# A minibinder for a bacterial flavin reductase

The target is the FAD-binding FR-type domain of NAD(P)H-flavin reductase from Photorhabdus luminescens.

Target sequence: TTLSCKVTSVEAITDTVYRVRLLPDSPFLFRAGQYLMVVMDERDKRPFSMASTPSEKEFIELHIGASELNLYAMAVMDRILDQKVINIDIPHGKAWFR

Starting binder sequence: MSEERERKIRELAERLMKIIESGGDFDDAIEELRNHADILEDGDYESLAKQVAKKAKESSDPDEKRKFNDLANFLENIAISPELREAILNQ

This is the structural model for those sequences.
């Protein structure tokens, strides 16, 4: 499911790591072990794990590292800082049963 | 990091990359990572990320290169965040 998200906060945790909170425009659901895709365009979706838990229904939190290995993450951060809105496709991956 | 741990990390990186080379998808690689999470320490994820990123630079197939880059990026992010490691690995 593709959702449009407002970027509600961006915080530098370190020189290269950002904590980003998103407010999706629609209800969302994921389970432990699943991840999301940041949609950069129709043919460019990039996987990220959520730092927020499945029980948090209000926001999604990402930790995004812009290191020497993370050119894709750097592009995501550039868009976040420029537009304050991003699209996500959620959920992805296998769930772990509890 | 001991030589034994370096060998284990190298072997895991090779298995993840082989999954991608064999036509597997991102989910297949993540599942393999989870199968070995109990022997990994926090610093190991950065080492895995670097090896996969090196493979991505060497790949000439655009689809394979994208998959390696996605995996390397994912590993780097979980290397920097205990919350992400718990979320994806359920450990």
């Amino acid at each position: 499911t593709t959702l449009s998200c407002k970027v509600t906060s961006v915080e530098a945790i370190t020189d290269t790591v950002y904590r980003v909170r998103l407010l999706p425009d629609s209800p969302f659901l994921f389970r432990a072990g699943q991840y999301l895709m940041v949609v950069m365009d129709e043919r460019d979706k990039r996987p990220f794990s959520m730092a927020s838990t499945p029980s948090e229904k209000e926001f999604i939190e990402l930790h995004i590292g812009a290191s020497e290995l993370n050119l894709y993450a750097m592009a995501v951060m550039d868009r976040i800082l420029d537009q304050k809105v991003i699209n996500i496709d959620i959920p992805h991956g296998k769930a772990w049963f509890r | 990091m001991s030589e034994e741990r370096e060998r284990k990390i190298r072997e895991l990186a090779e298995r993840l990359m082989k999954i991608i080379e064999s036509g597997g998808d991102f989910d297949d690689a993540i599942e393999e990572l989870r199968n070995h999470a109990d022997i990994l320490e926090d610093g190991d994820y950065e080492s895995l990320a670097k090896q996969v990123a090196k493979k991505a630079k060497e790949s000439s197939d655009p689809d394979e290169k994208r998959k390696f880059n996605d995996l390397a990026n994912f590993l780097e992010n979980i290397a920097i965040s205990p919350e992400l490691r718990e979320a994806i690995l359920n450990q």

All structures and outcomes described here are computed, and none is measured.

## Helix 5 and its approach to the target's S49 and H63

The first round makes the replacement L84A in the binder's helix 5, and binding is expected to increase over the starting design. Leucine lies against the target's S49, M50, A51 and H63, whereas alanine touches only S49 and hydrogen-bonds to it through its own backbone.

Nearby, binder N77 trades a hydrogen bond to the backbone of target G65 for bonds to the backbone of S49 and H63, and binder I80 reaches target I64. The smaller side chain probably lets neighbouring helix 4 settle more favorably. L84A is carried forward.

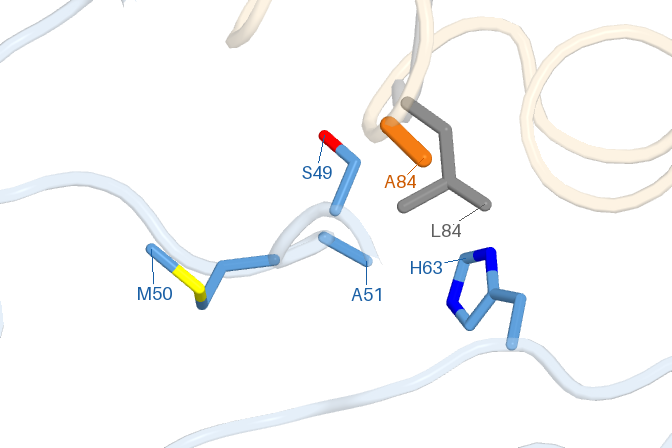
L84A, with the old side chain in gray, the new one in orange, and target residues S49, M50, A51 and H63 in blue. These views use one predicted model apiece and draw its polar contacts as dashes; only those that persist from model to model count as bonds in the text.

Carrying S81T, in the loop before helix 5, the binder is predicted to attach far less firmly than the best design so far. Serine rests against target H63 and hydrogen-bonds to it. Threonine meets target A51 instead, and the bond from binder A84 to target S49 disappears. The added methyl group seems to keep the hydroxyl from its partner, so serine stays.

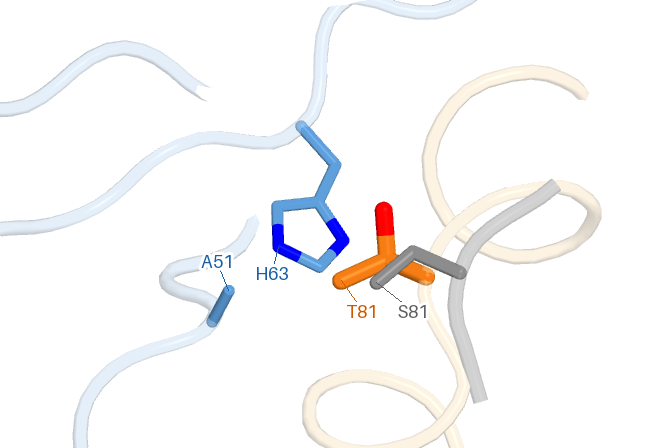
S81T with target residues A51 and H63.

Computed affinity after E83I, in helix 5, stands about level with that of the best design so far. Glutamate and isoleucine each lie against the target's A51 and H63, which suggests that the charge matters little here. The replacement is not kept.

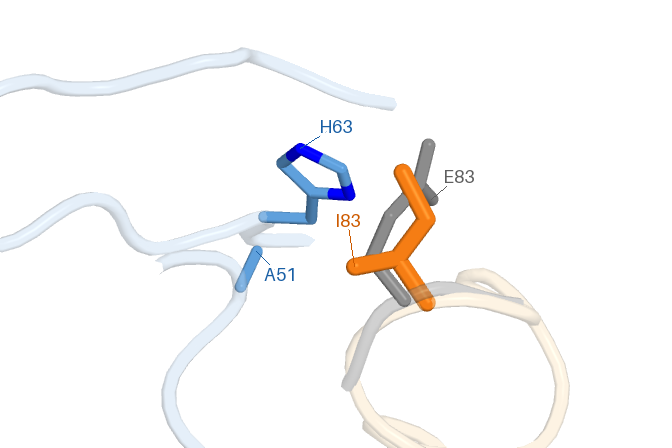
E83I with target residues A51 and H63.

## Helix 2 and the target's K94 and W96

The next round combines R34K in helix 2 with A84L, and this sequence is modelled to bind more loosely. Lysine preserves arginine's hydrogen bond to the backbone of target G33 and its contact with W96, and adds a bond to the backbone of K94.

The returning leucine recovers its old contacts, while binder N77 and I80 lose those they gained in the first round. That reversal makes leucine the likelier cause, although R34K is not tested alone. Neither replacement is kept.

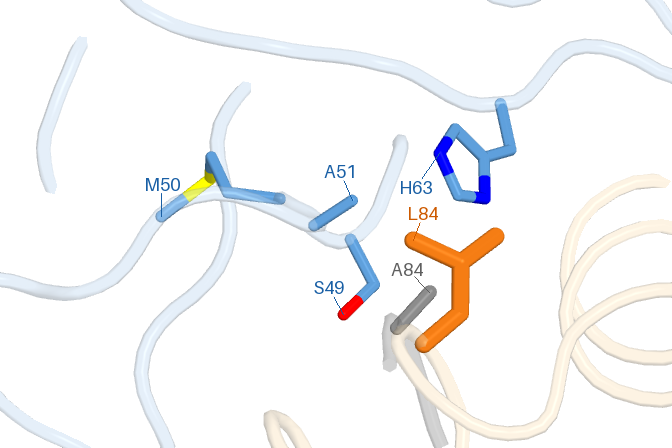
A84L with target residues S49, M50, A51 and H63.

The E32I variant, set against the best design so far, is predicted to be a roughly equivalent binder. Neither side chain at this helix 2 position makes lasting contact with the target, which probably explains the indifference. Glutamate remains.

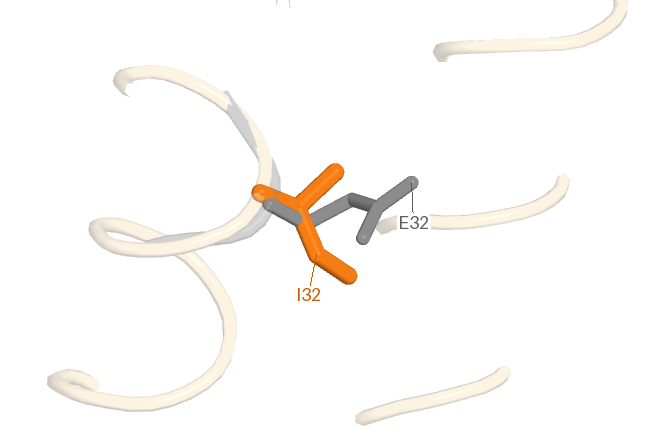
E32I, with no target residue close enough to be drawn.

With E31I, one position earlier, binding is expected to stay about level. Glutamate only grazes target K94, while isoleucine rests on W96, a reasonable partner for a nonpolar side chain. Elsewhere, binder K50 and E76 reach target L69, and E76 hydrogen-bonds to target S67. The added contacts bring no evident benefit, and E31I is set aside.

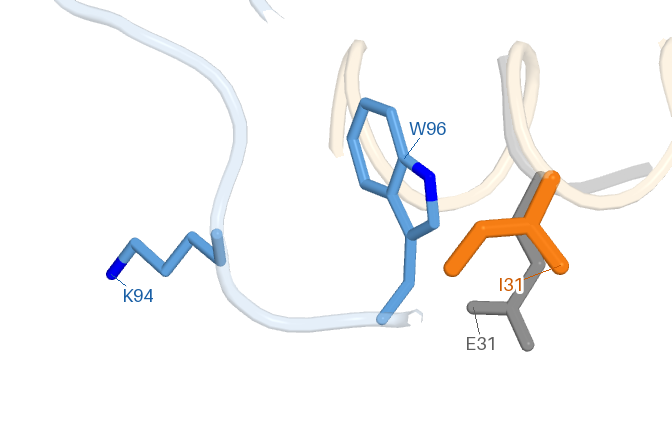
E31I with target residues K94 and W96.

## The surface around the target's Y35

With I88V in helix 5, the binder is predicted to hold on about as firmly as before. Isoleucine covers the target's G33, Q34 and Y35. The shorter valine touches S49 instead, and its backbone hydrogen-bonds to target W96. The exchange appears even, and isoleucine stays.

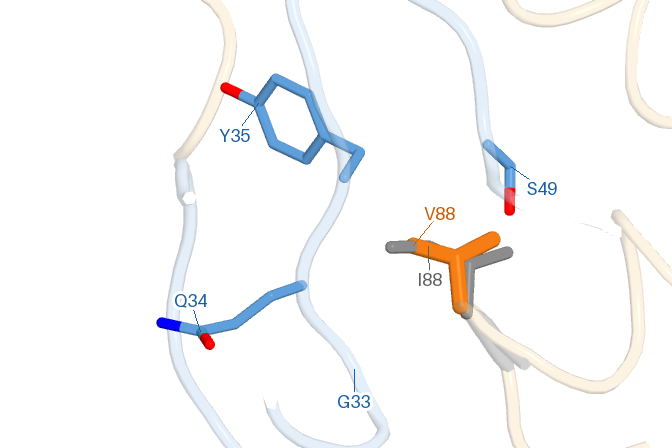
I88V with target residues G33, Q34, Y35 and S49.

After F74E in helix 4, modelled affinity falls below that of the best design so far. The phenylalanine ring sits against the target's Y35, P47, F48 and S49, a largely nonpolar patch. Glutamate gives up this packing for hydrogen bonds to S49, while binder N77 and A84 lose their own bonds to that residue. The new bonds probably cannot repay the loss of the ring and the cost of drawing a charge out of water. F74E is dropped.

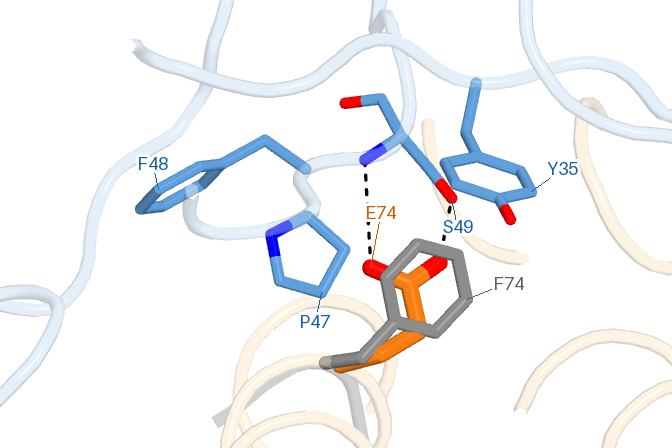
F74E with target residues Y35, P47, F48 and S49.

The sequence containing F74Y is predicted to bind far more loosely. Tyrosine still meets the target's Y35, P47 and S49 but no longer F48, and binder I88 comes away from target Q34 and Y35. The added hydroxyl finds no hydrogen-bond partner on the target and may push the ring out of a close fit, although the modest contact changes hardly explain so large a penalty. Phenylalanine is retained.

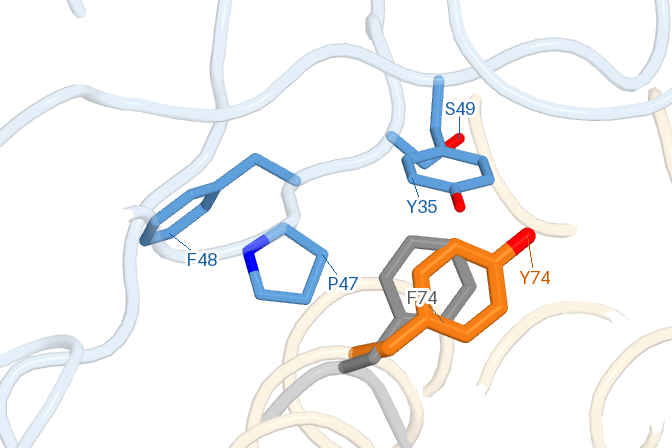
F74Y with target residues Y35, P47, F48 and S49.

## The flanks near the target's W96 and L69

The N90D variant, altered in the binder's terminal loop, is computed to be about as strong a binder as the best design so far. Asparagine has no persistent partner in this design, and aspartate leans on target W96. That contact apparently adds little, and the replacement is not adopted.

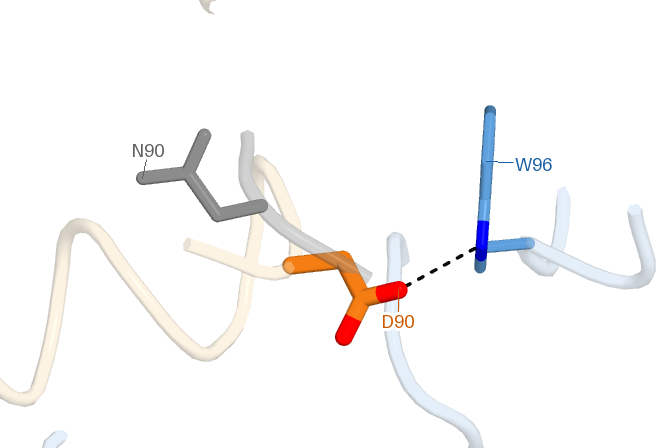
N90D with target residue W96.

When D27F in helix 2 and R66W in helix 4 are made together, binding is expected to decrease sharply. Beforehand, D27 touches and hydrogen-bonds to target Y35, while R66 only brushes target Y72. The variant cannot be placed reliably on the target, so its contacts are unknown. Losing the bond to Y35 or accommodating either bulky ring could be responsible. Both replacements are discarded.

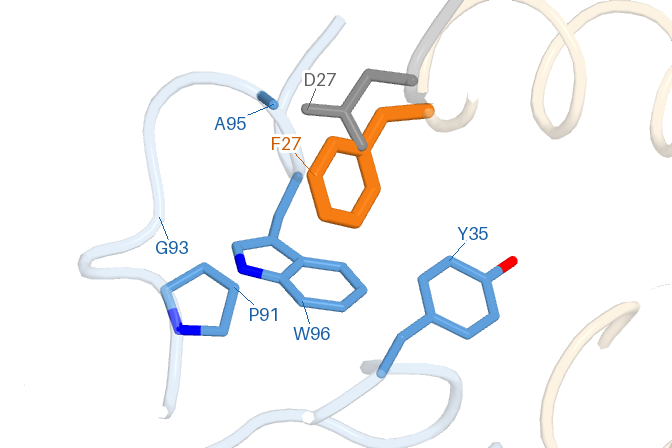
D27F with target residues Y35, P91, G93, A95 and W96.

Carrying E76F in helix 4 and A87N in helix 5, the binder is predicted to attach more firmly. Where glutamate scarcely reaches target N70, phenylalanine lies against L69 and N70, giving the leucine a nonpolar partner. Asparagine keeps the backbone-to-backbone hydrogen bond that alanine makes with target G33 and adds bonds to the backbone of M50 and S52.

Binder N73 also gains a bond to the backbone of target P47, and binder N77 meets target F48. Either replacement could supply the benefit, and both are carried forward.

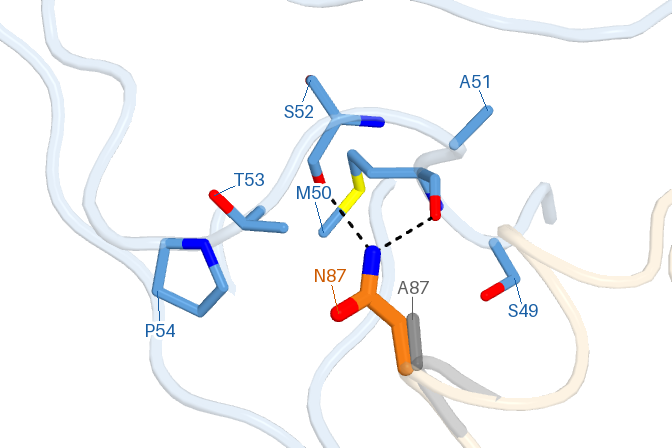
A87N with target residues S49, M50, A51, S52, T53 and P54.

Predicted affinity after N90F stands roughly level with that of the best design so far. In that updated design, binder N90 touches and hydrogen-bonds to target R98. Phenylalanine abandons this partner and merely skims target A32, so the bond to R98 seems dispensable. N90F is not kept.

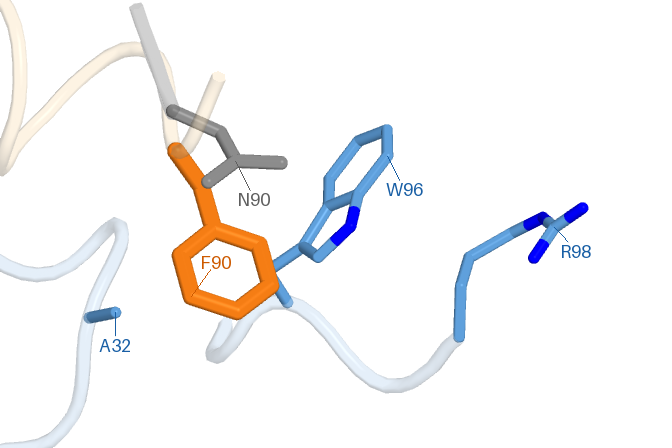
N90F with target residues A32, W96 and R98.

## Helix 4 against the target's strands

The sequence containing I80L is modelled to bind with much the same tightness. Like isoleucine, leucine lies against the target's V17 and H63, though it misses I64. This end of helix 4 appears to accept either branching pattern in a nonpolar side chain. Isoleucine remains.

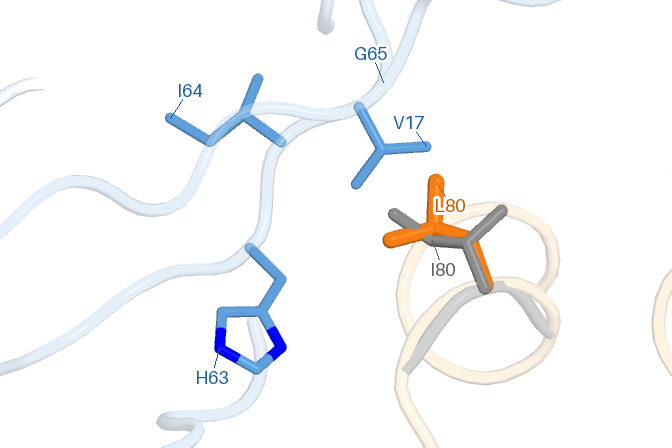
I80L with target residues V17, H63, I64 and G65.

The F74Q variant is a weaker predicted binder than the best design so far. Like glutamate before it, glutamine hydrogen-bonds to target S49 but forfeits the ring's packing against Y35, P47 and F48, and binder A84 again loses its bond to S49. Because glutamine is neutral, charge alone is unlikely to explain the earlier result. The patch seems to prefer an unsubstituted, nonpolar ring, and F74 stays.

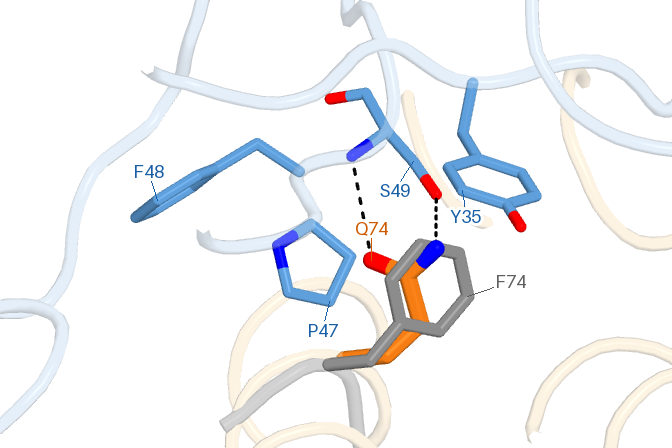
F74Q with target residues Y35, P47, F48 and S49.

## The target's loops near G33 and R43

With N90S, binding is expected to remain about the same. Serine loses asparagine's bond to target R98 and makes only glancing contact with A32 and G33, while binder R34 leaves target W96. As with aspartate and phenylalanine, the side chain at position 90 seems to matter little. The replacement is set aside.

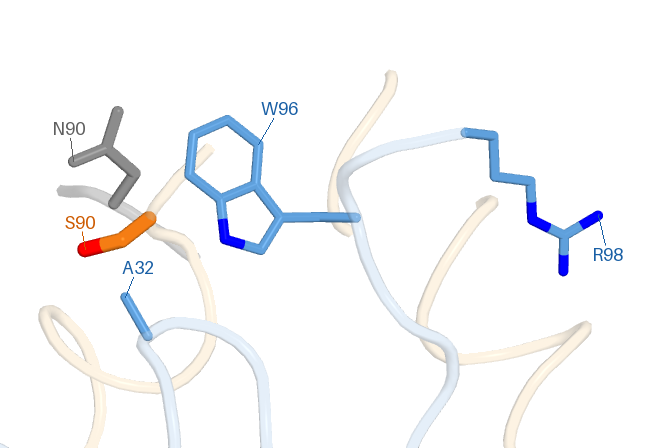
N90S with target residues A32, W96 and R98.

Bearing R66F in helix 4, the binder is predicted to attach with about equal firmness. In the best design so far, arginine forms a salt bridge with target D44 and hydrogen-bonds to Y72 and the backbone of K45, but it also sits near the positive charge of target R46. Phenylalanine retains only the packing against D44 and Y72. Relief from repulsion may offset the lost polar bonds. Arginine is kept.

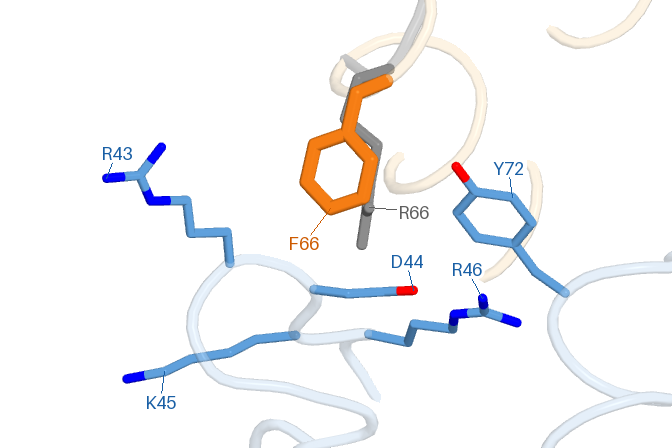
R66F with target residues R43, D44, K45, R46 and Y72.

Computed affinity after I88A, in helix 5, stands above that of the best design so far. Isoleucine rests on the target's G33 and Y35, with a hydrogen bond from its backbone to W96. Alanine only grazes G33, S49 and W96, and the backbone of binder N87 now bonds to W96.

Removing bulk may let the end of the helix sit more comfortably, with valine too small a change to help in the earlier design. The contacts alone do not establish this. I88A is carried forward.

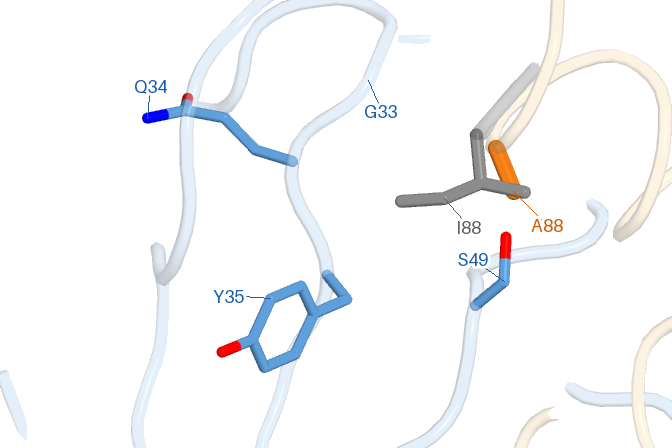
I88A with target residues G33, Q34, Y35 and S49.

## The interface as a whole

The best design overall carries E76F, L84A, A87N and I88A. It is predicted to bind far more strongly than the starting design, and its interface is modelled with confidence.

Final binder sequence: MSEERERKIRELAERLMKIIESGGDFDDAIEELRNHADILEDGDYESLAKQVAKKAKESSDPDEKRKFNDLANFLFNIAISPEARENALNQ

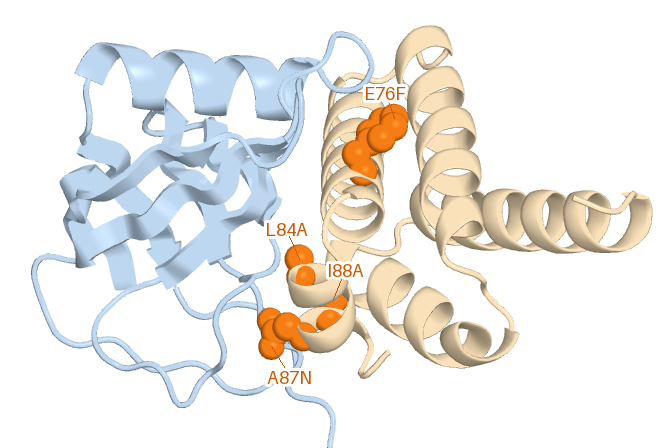
The final complex, with the target in pale blue, the binder in pale orange and the side chains that differ from the start as orange spheres.

The predictions favor a binder that places phenylalanine at position 74 against the target's Y35, P47, F48 and S49, and serine at 81 within hydrogen-bonding reach of H63. Between them, a branched nonpolar residue at 80 meets target V17, and binder N77 bonds to the target's backbone, although N77 itself is never varied. The favored design also retains the bond from binder D27 to target Y35.

In helix 5, the predictions favor alanine over larger nonpolar side chains at 84 and 88, with the binder's backbone supplying hydrogen bonds to the target's S49, G33 and W96. Phenylalanine at 76 and asparagine at 87 are favored as a pair, though the asparagine's bonds to target M50 and S52 are not evident in the final model. Binder positions 31, 32, 83 and 90 tolerate the replacements tried, and 66 accepts phenylalanine.

The changes to avoid, on these predictions, are a polar or hydroxyl-bearing side chain at 74, threonine at 81, leucine at 84, and large aromatic residues at 27 and 66 together.